# Fitting a helical minibinder to an oak DNA helicase

The chemical problem at this site was to cover a greasy surface bordered by charges. Leucine, valine and isoleucine side chains offered hydrophobic packing, while nearby arginines and glutamates needed either water or a suitable partner. The target was a DNA 3'-5' helicase from Quercus lobata, possibly just one domain of it.

Target sequence: MLWSSSGIQEVRKEIGSAQPRWSKKLGGFRARSGTIVLPSGAGKSLVGVSAACRIKSSCLCLATNAVSVNQWAFQFRLWSTIREDQICRFTSDSKERFRDNAGVVVTTYNMVAFGGKRSEESEKIIEEIRNREWGLLLMDEVHVVPTHMFRKVISISKSHCKLGLTATLVREDERITDLKFLIGPKLYEAN

Starting binder, 64 residues: METTREVFERLIREARSAQELVLIFGYLVADMLLGGDDPDFDDEARAALYRRYIERARELRRQQ

Predicted complex (target, then binder):
Amino acid sequence: MLWSSSGIQEVRKEIGSAQPRWSKKLGGFRARSGTIVLPSGAGKSLVGVSAACRIKSSCLCLATNAVSVNQWAFQFRLWSTIREDQICRFTSDSKERFRDNAGVVVTTYNMVAFGGKRSEESEKIIEEIRNREWGLLLMDEVHVVPTHMFRKVISISKSHCKLGLTATLVREDERITDLKFLIGPKLYEAN
Amino acid sequence: METTREVFERLIREARSAQELVLIFGYLVADMLLGGDDPDFDDEARAALYRRYIERARELRRQQ
Repeated sequence: MLWSSSGIQEVRKEIGSAQPRWSKKLGGFRARSGTIVLPSGAGKSLVGVSAACRIKSSCLCLATNAVSVNQWAFQFRLWSTIREDQICRFTSDSKERFRDNAGVVVTTYNMVAFGGKRSEESEKIIEEIRNREWGLLLMDEVHVVPTHMFRKVISISKSHCKLGLTATLVREDERITDLKFLIGPKLYEAN
Repeated sequence: METTREVFERLIREARSAQELVLIFGYLVADMLLGGDDPDFDDEARAALYRRYIERARELRRQQ
């Protein structure tokens, strides 16, 4: 059970019981990707946690800094039944080992996209990330992340679904265009 | 037996807090990403559910 309320459990039971459709051989079902624009305080993290729980495959969650990594890990603990040992942080200060079980790795764009020499411990974790087929690549604050960093993250992590989250698609329309090509179209924008 | 759309409609209608409603919306977002195989739960049905989600969110704010 991934959720804490009876109403949310019923949604999971009724619509989430089947294997993800992207694994089917038949039909035109394909994994999609997209971006959600929600203002601060509108439940952006809850949308992310809920989506990860619905997909039920391993989730790679990317944040901009270690503080946000800790906050995402806390939100996953608060709003899901994912066990604490299935929520792994990968930062300079926390190099928790991802297991072969379904679960969540929460890390930063810099930890994954860094092109320089890593410690032996970090190299092992990066190789584990590269070798796993992720159900969801959950990307926070996509409006502030440079295009080259997205390219590196997407090249390193193989994912079926990609979901970008942002508080705003501010004055830089070129960044919005880049997001459409790299992640996918805007699925929803709150006003 | 309820269809997928009917389940979502009921859950949105019965949501008692903004937090419950946001979690239901996250499930809807995830279903859009997965592409679904229910012929009655297409993109038009998802758009209708999105409109109901927005309206329900407004109702809950007015009740506070």

All structures and rankings here came from computed predictions of the interface, and no affinity was measured.

The binder began with helix 2 lying across the target's Leu46, Val47, Ala51 and Arg54, while helix 1 touched target Glu14 and Ile15 and helix 3 reached target Arg32 and Tyr188. Each variant was built on, and compared with, the best design so far, called the working design. Every mutation was in the binder.

## Helix 1 and the ends of helix 2

The first variant, p.Val7Arg with p.Arg10Val, ranked better and became the working design. In helix 1, Val7 had packed against target Glu14, whereas Arg7 had no steady partner, and position 10 had none before or after. The contacts did not explain the gain.

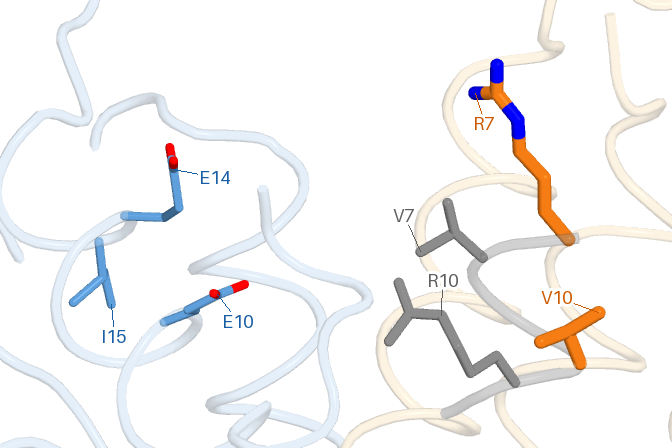
Binder p.Val7Arg and p.Arg10Val near target Glu10, Glu14 and Ile15, with old side chains gray, new ones orange and target residues blue. Only one of the repeated predictions is pictured each time, with dashes for its possible hydrogen bonds; only those that persist from model to model count as bonds in the text.

Combining p.Val22Gln with p.Gly36Pro was expected to help greatly, and both were carried forward. In helix 2, Gln22 kept valine's packing on target Gly43, Leu46 and Val47, and its longer, polar side chain added a hydrogen bond to the backbone of target Ala42. Loop position 36 stayed unengaged, though proline may have stiffened the loop. The binder also shifted, bringing its Glu20 and Ile24 onto target Ile8 and pairing its Glu14 with target Arg12, so the credit could not be divided.

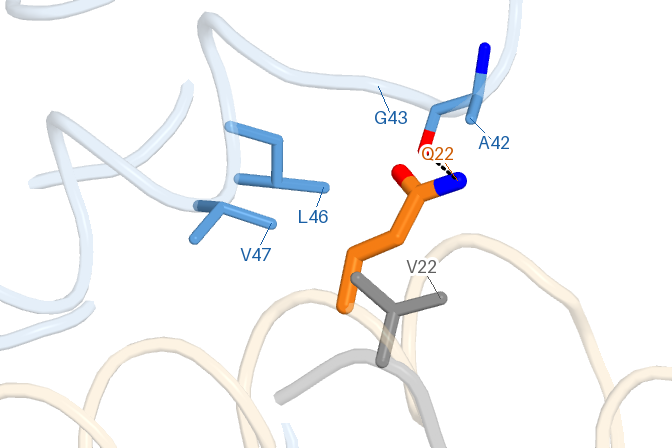
Binder p.Val22Gln with target Ala42, Gly43, Leu46 and Val47.

The pair p.Asp31Ile and p.Arg46Ala ranked worse. Asp31, late in helix 2, had formed salt bridges with target Arg21 and Arg54, but isoleucine only grazed Arg54. Position 46 in helix 3 had no steady contact either way, so removing an acid from a basic patch seemed the likelier cost.

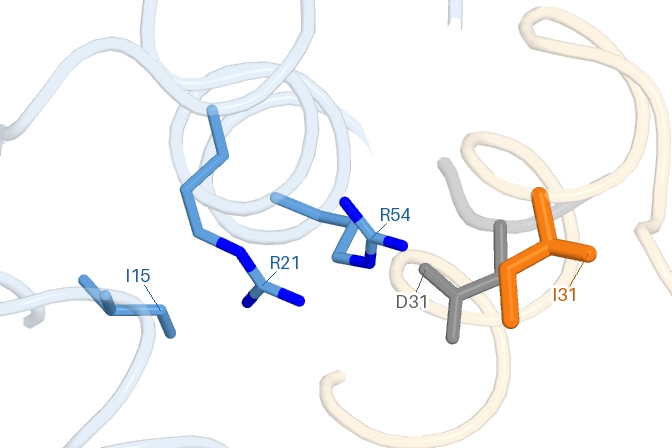
Binder p.Asp31Ile with target Ile15, Arg21 and Arg54.

A large drop in affinity was predicted for p.Arg7Asn with p.Phe8Leu. Both original helix 1 residues had by now settled against target Ile15, and neither replacement held that contact as the binder shifted. The smaller side chains may have lacked the reach.

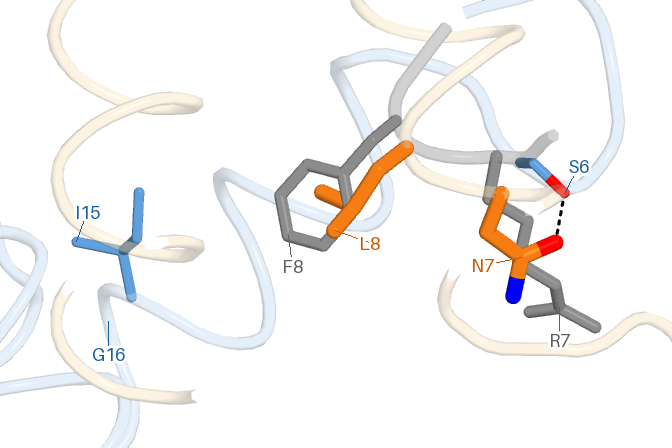
Binder p.Arg7Asn and p.Phe8Leu with target Ser6, Ile15 and Gly16.

The reversion p.Gln22Val, together with p.Ala47Gln, ranked far worse. Valine still touched target Gly43 and Leu46, but lost Val47 and the hydrogen bond to Ala42, and the binder moved. Position 47 in helix 3 had no steady partner in either form, which suggested that valine served position 22 poorly.

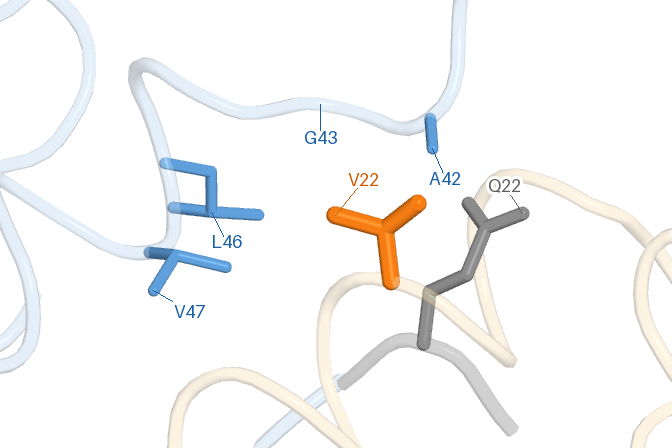
Binder p.Gln22Val with target Ala42, Gly43, Leu46 and Val47.

## Contacts along the flanking helices

Introducing p.Leu11Tyr and p.Arg51Asn was expected to hurt. Leu11 in helix 1 had rested on target Val11, Arg12 and Ile15. Tyrosine kept Ile15, and packed on target Glu14 while hydrogen bonding to its backbone, but gave up Val11 and Arg12 in a shifted pose. Position 51 in helix 3 remained unengaged. The new hydrogen bond apparently did not repay the disturbed packing.

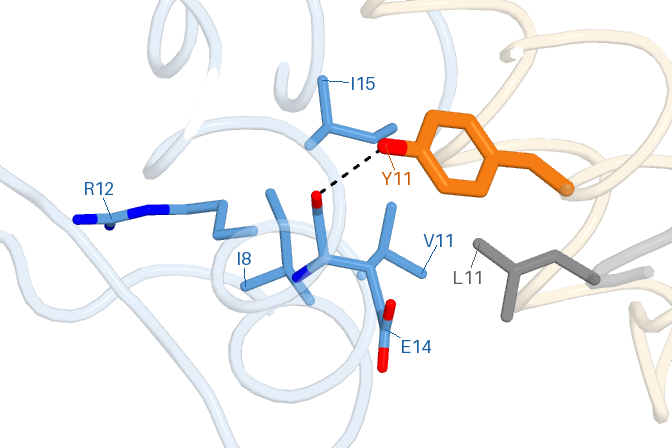
Binder p.Leu11Tyr with target Val11, Arg12, Glu14 and Ile15.

With p.Gln19Val and p.Tyr50Trp, the design ranked worse. Val19, early in helix 2, touched target Leu46 and Trp79 just as glutamine had. In helix 3, however, Tyr50 had packed on target Leu187, and tryptophan found no steady contact. The bulkier ring may have fitted poorly.

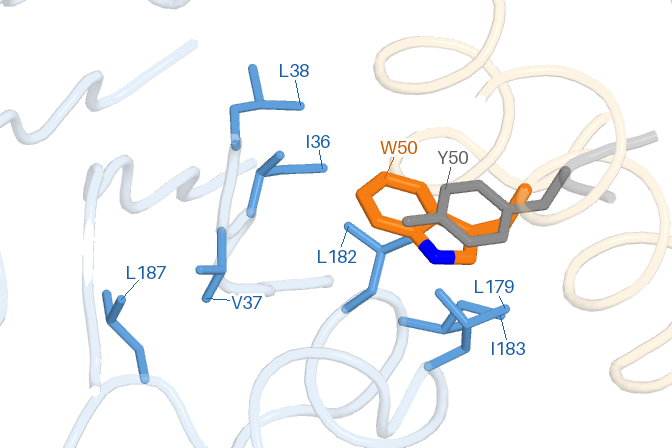
Binder p.Tyr50Trp with target Ile36, Leu179, Ile183 and Leu187.

The variant carrying p.Phe8Glu and p.Asp43Ser was expected to reduce affinity sharply. Glu8 lost phenylalanine's packing on target Ile15, plausibly because a carboxylate is a poor partner for hydrocarbon. Position 43 in helix 3 had no steady contact before or after. The shifted binder gained hydrogen bonds elsewhere, but its Leu23 left target Leu46.

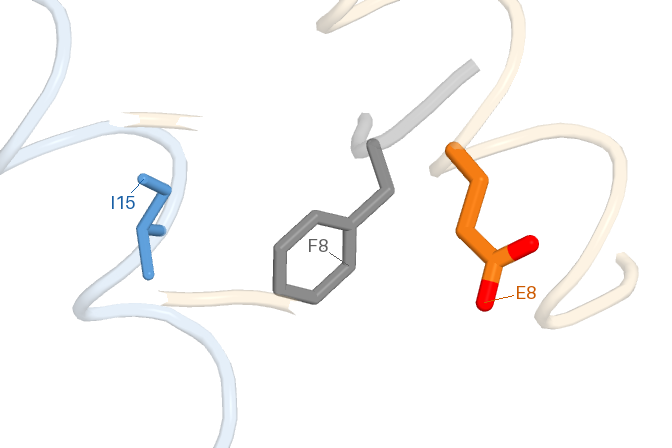
Binder p.Phe8Glu with target Ile15.

## The middle of helix 2

Pairing p.Leu23Arg with p.Met32Leu ranked far worse. Leu23 had nestled against target Gly7, Ile8 and Leu46, with a backbone hydrogen bond to target Ser50, while Met32 only brushed target Arg32. The variant could not be placed reliably, so its contacts were unknown. Putting a charge into a greasy patch was a plausible cause.

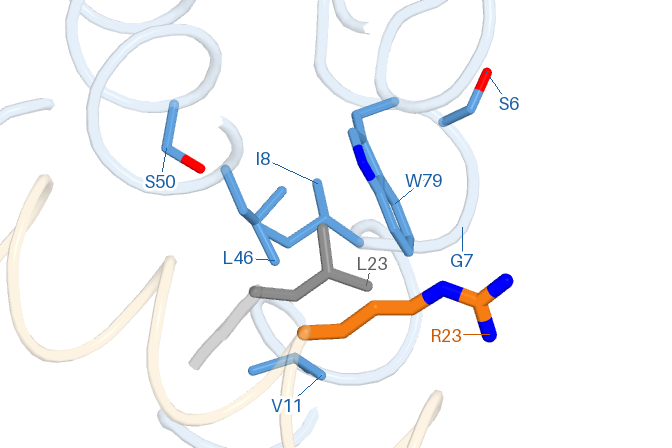
Binder p.Leu23Arg with target Gly7, Ile8, Leu46 and Ser50.

Next, p.Gln22Val returned alongside p.Tyr27His and was expected to hurt badly. Tyr27 had packed on target Val11, Glu14, Ser50 and Arg54 and hydrogen bonded to Glu14. No dependable binding arrangement emerged. Histidine offered less surface, but Val22 had already appeared in a much poorer variant, so histidine could not be singled out.

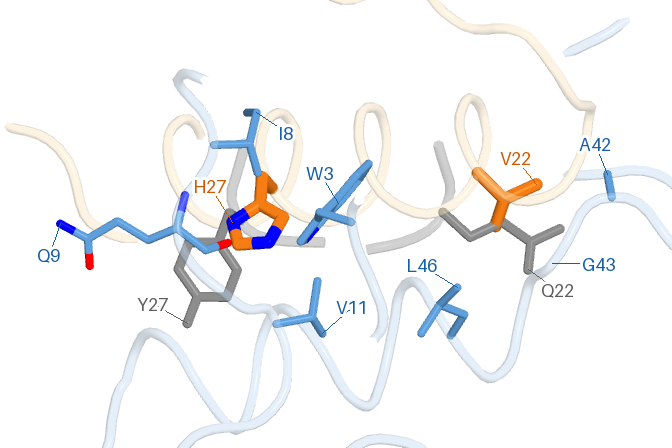
Binder p.Tyr27His and p.Gln22Val with target Ile8, Val11, Ala42 and Leu46.

The combination of p.Leu23Gln and p.Met32Ile also ranked far worse, again with the binder's placement uncertain. Since Met32 contributed so little contact, suspicion fell on position 23, where even a neutral amide might have been too polar for target Ile8 and Leu46.

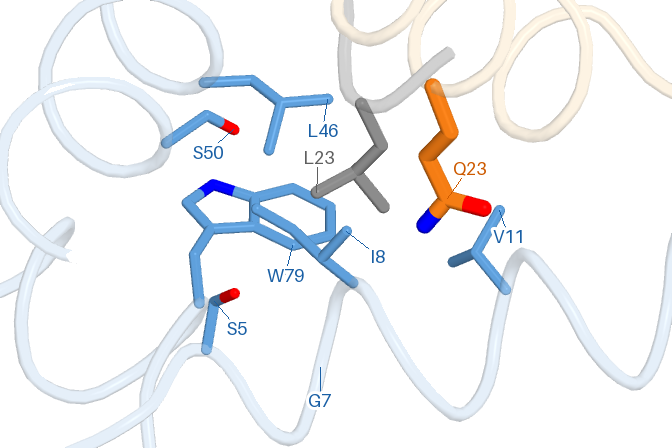
Binder p.Leu23Gln with target Gly7, Ile8, Leu46 and Ser50.

For p.Leu23Met with p.Leu34Glu, the expected loss of affinity was large. In a shifted pose, Met23 touched target Trp3, Gly7, Ile8 and Val11 but lost Leu46 and the backbone bond to Ser50. At the end of helix 2, Glu34 traded leucine's packing on target Trp22, Ile55 and Cys161 for a salt bridge with target Arg54. Either change could have been costly, and the new charge pair did not rescue the variant.

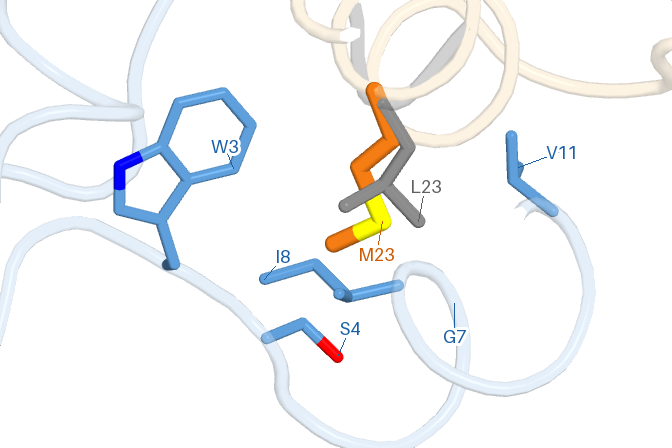
Binder p.Leu23Met with target Trp3, Gly7, Ile8 and Val11, the old binder laid onto the new pose.

Putting p.Phe8Leu together with p.Ala30Tyr ranked far worse and left no trustworthy model of the complex. Ala30 had sat against target Ala51, Arg54 and Ile55, where a tyrosine ring probably lacked room. Leu8 had earlier failed to hold target Ile15, however, so crowding was only one candidate.

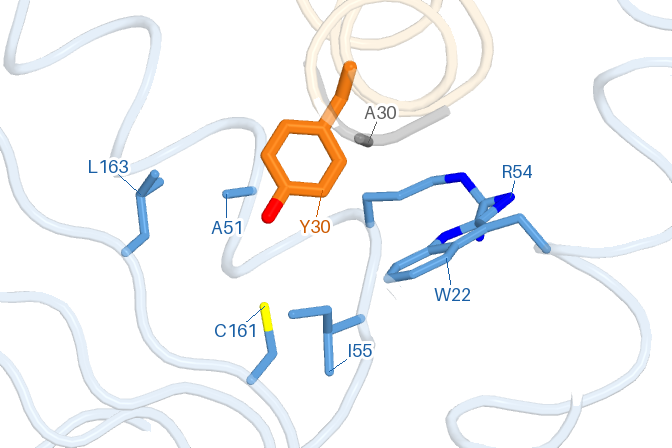
Binder p.Ala30Tyr with target Ala51, Arg54 and Ile55.

## The loop and the packing face of helix 2

The mutations p.Met32Ile and p.Gly35Asn were expected to enhance affinity, and both entered the working design. Met32 had skimmed target Arg32, and loop residue Gly35 had skimmed target Arg21 and Arg32. Neither replacement made a steady contact, so the benefit seemed indirect: the binder shifted, its Pro36 packed on target Arg30 and Arg32, and its Asp37 hydrogen bonded to the Arg30 backbone. The salt bridge from binder Glu14 to target Arg12 disappeared, suggesting it was dispensable. Tolerance of Ile32 here also strengthened the case against Gln23.

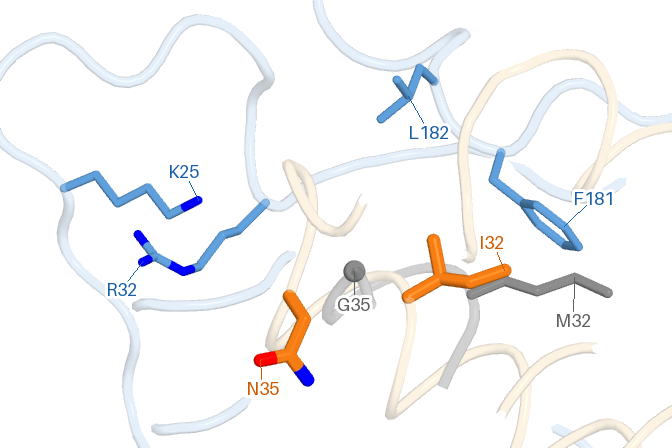
Binder p.Met32Ile and p.Gly35Asn with target Lys25, Arg32, Phe181 and Leu182.

On that background, p.Val10Arg with p.Gln22Phe ranked better, and both were kept. The restored Arg10 now formed a salt bridge with target Glu14, where valine had had no partner. Gln22 had already lost its hydrogen bond in the previous working design, and phenylalanine retained its packing on target Ala42, Gly43 and Leu46, though not Val47. Binder Phe25 and Tyr50 also gained target Ile36. The charge pair, the ring or both could have helped.

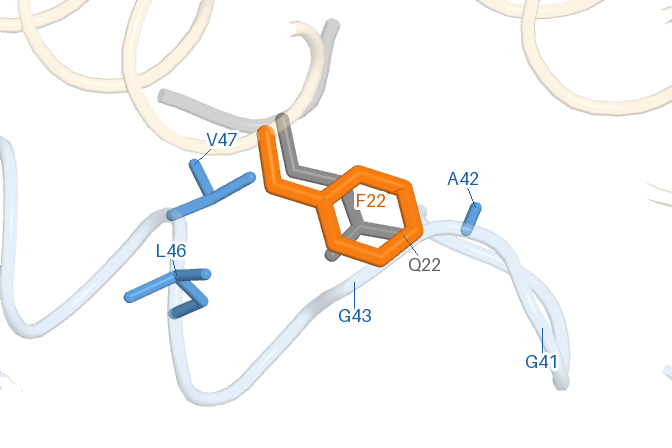
Binder p.Gln22Phe with target Ala42, Gly43, Leu46 and Val47.

Enlarging two helix 2 residues through p.Phe25Trp and p.Leu33Phe was expected to hurt severely. Trp25 abandoned target Ile36, Leu38 and Val47 for Tyr188. Phe33 kept leucine's contacts with target Cys161 and Leu163 and added others, including Ala51, Leu136 and a backbone hydrogen bond to Arg32. Yet the binder moved, and its Arg7 and Phe8 left target Ile15. Extra local bulk may have pried apart distant contacts.

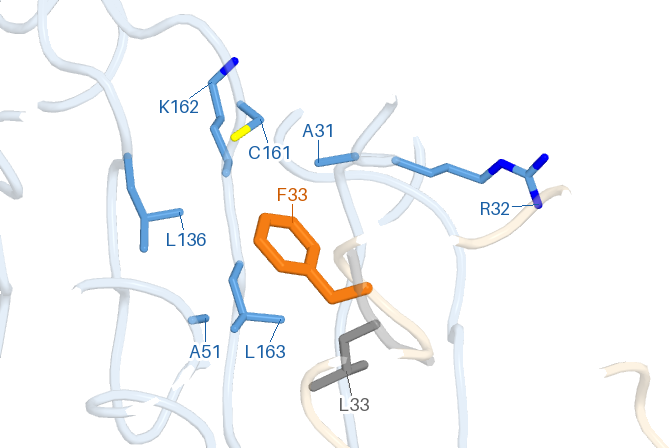
Binder p.Leu33Phe with target Arg32, Ala51, Leu136, Cys161 and Leu163, the old binder laid onto the new pose.

The variant with p.Phe8Val and p.Tyr27Trp ranked far worse. Trp27 preserved tyrosine's packing on target Ile15 and Arg54 and its backbone bond to target Ser50. Val8 lost Ile15, as did binder Arg7 when the pose shifted. This pointed toward position 8, although tryptophan was never tested alone.

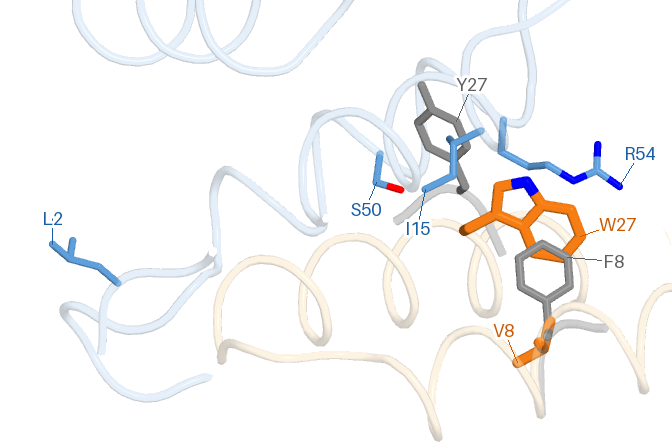
Binder p.Tyr27Trp and p.Phe8Val with target Ile15, Ser50 and Arg54.

## The interface as a whole

The best design overall was the one produced by p.Val10Arg with p.Gln22Phe. It ranked far better than the start, had a confidently predicted interface, and differed from the start by p.Val7Arg, p.Val22Phe, p.Met32Ile, p.Gly35Asn and p.Gly36Pro.

Final sequence: METTRERFERLIREARSAQELFLIFGYLVADILLNPDDPDFDDEARAALYRRYIERARELRRQQ

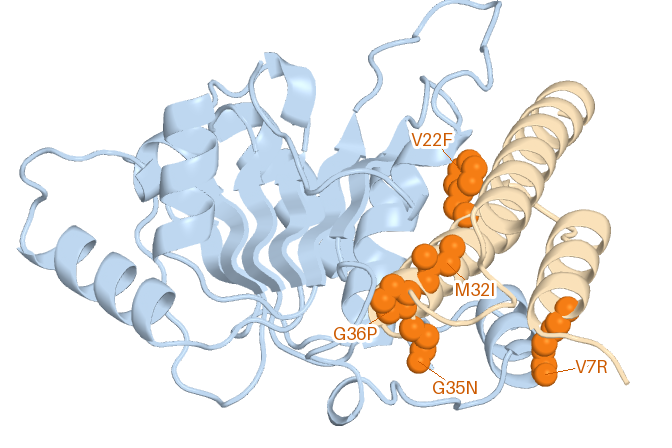
The final complex, with the target pale blue, the binder pale orange and side chains that differ from the start as orange spheres.

Because mutations came in pairs, preferences at single positions remained inferences. The predictions favored a closely fitted hydrophobic face on binder helix 2: Leu23 against target Ile8 and Leu46, Phe25 against Ile36 and Val47, a small Ala30 against Ala51, Leu33 against Leu163, and Leu34 against Trp22 and Ile55. Position 22 fared better with glutamine or phenylalanine than with valine, and tyrosine remained the choice at 27. On the flanks, they favored binder Phe8 and Leu11 on target Ile15, and binder Tyr50 on target Ile36 and Leu179. Every variant that replaced Phe8 ranked far worse.

Around that core, the preferred design paired binder Asp31 with target Arg54 and binder Arg10 with target Glu14, and laid its Pro36 and Asp37 against target Arg30. The predictions argued against polar or charged side chains on the greasy patches, smaller residues at position 8, extra bulk in snug positions, and giving up established packing for a new hydrogen bond or salt bridge.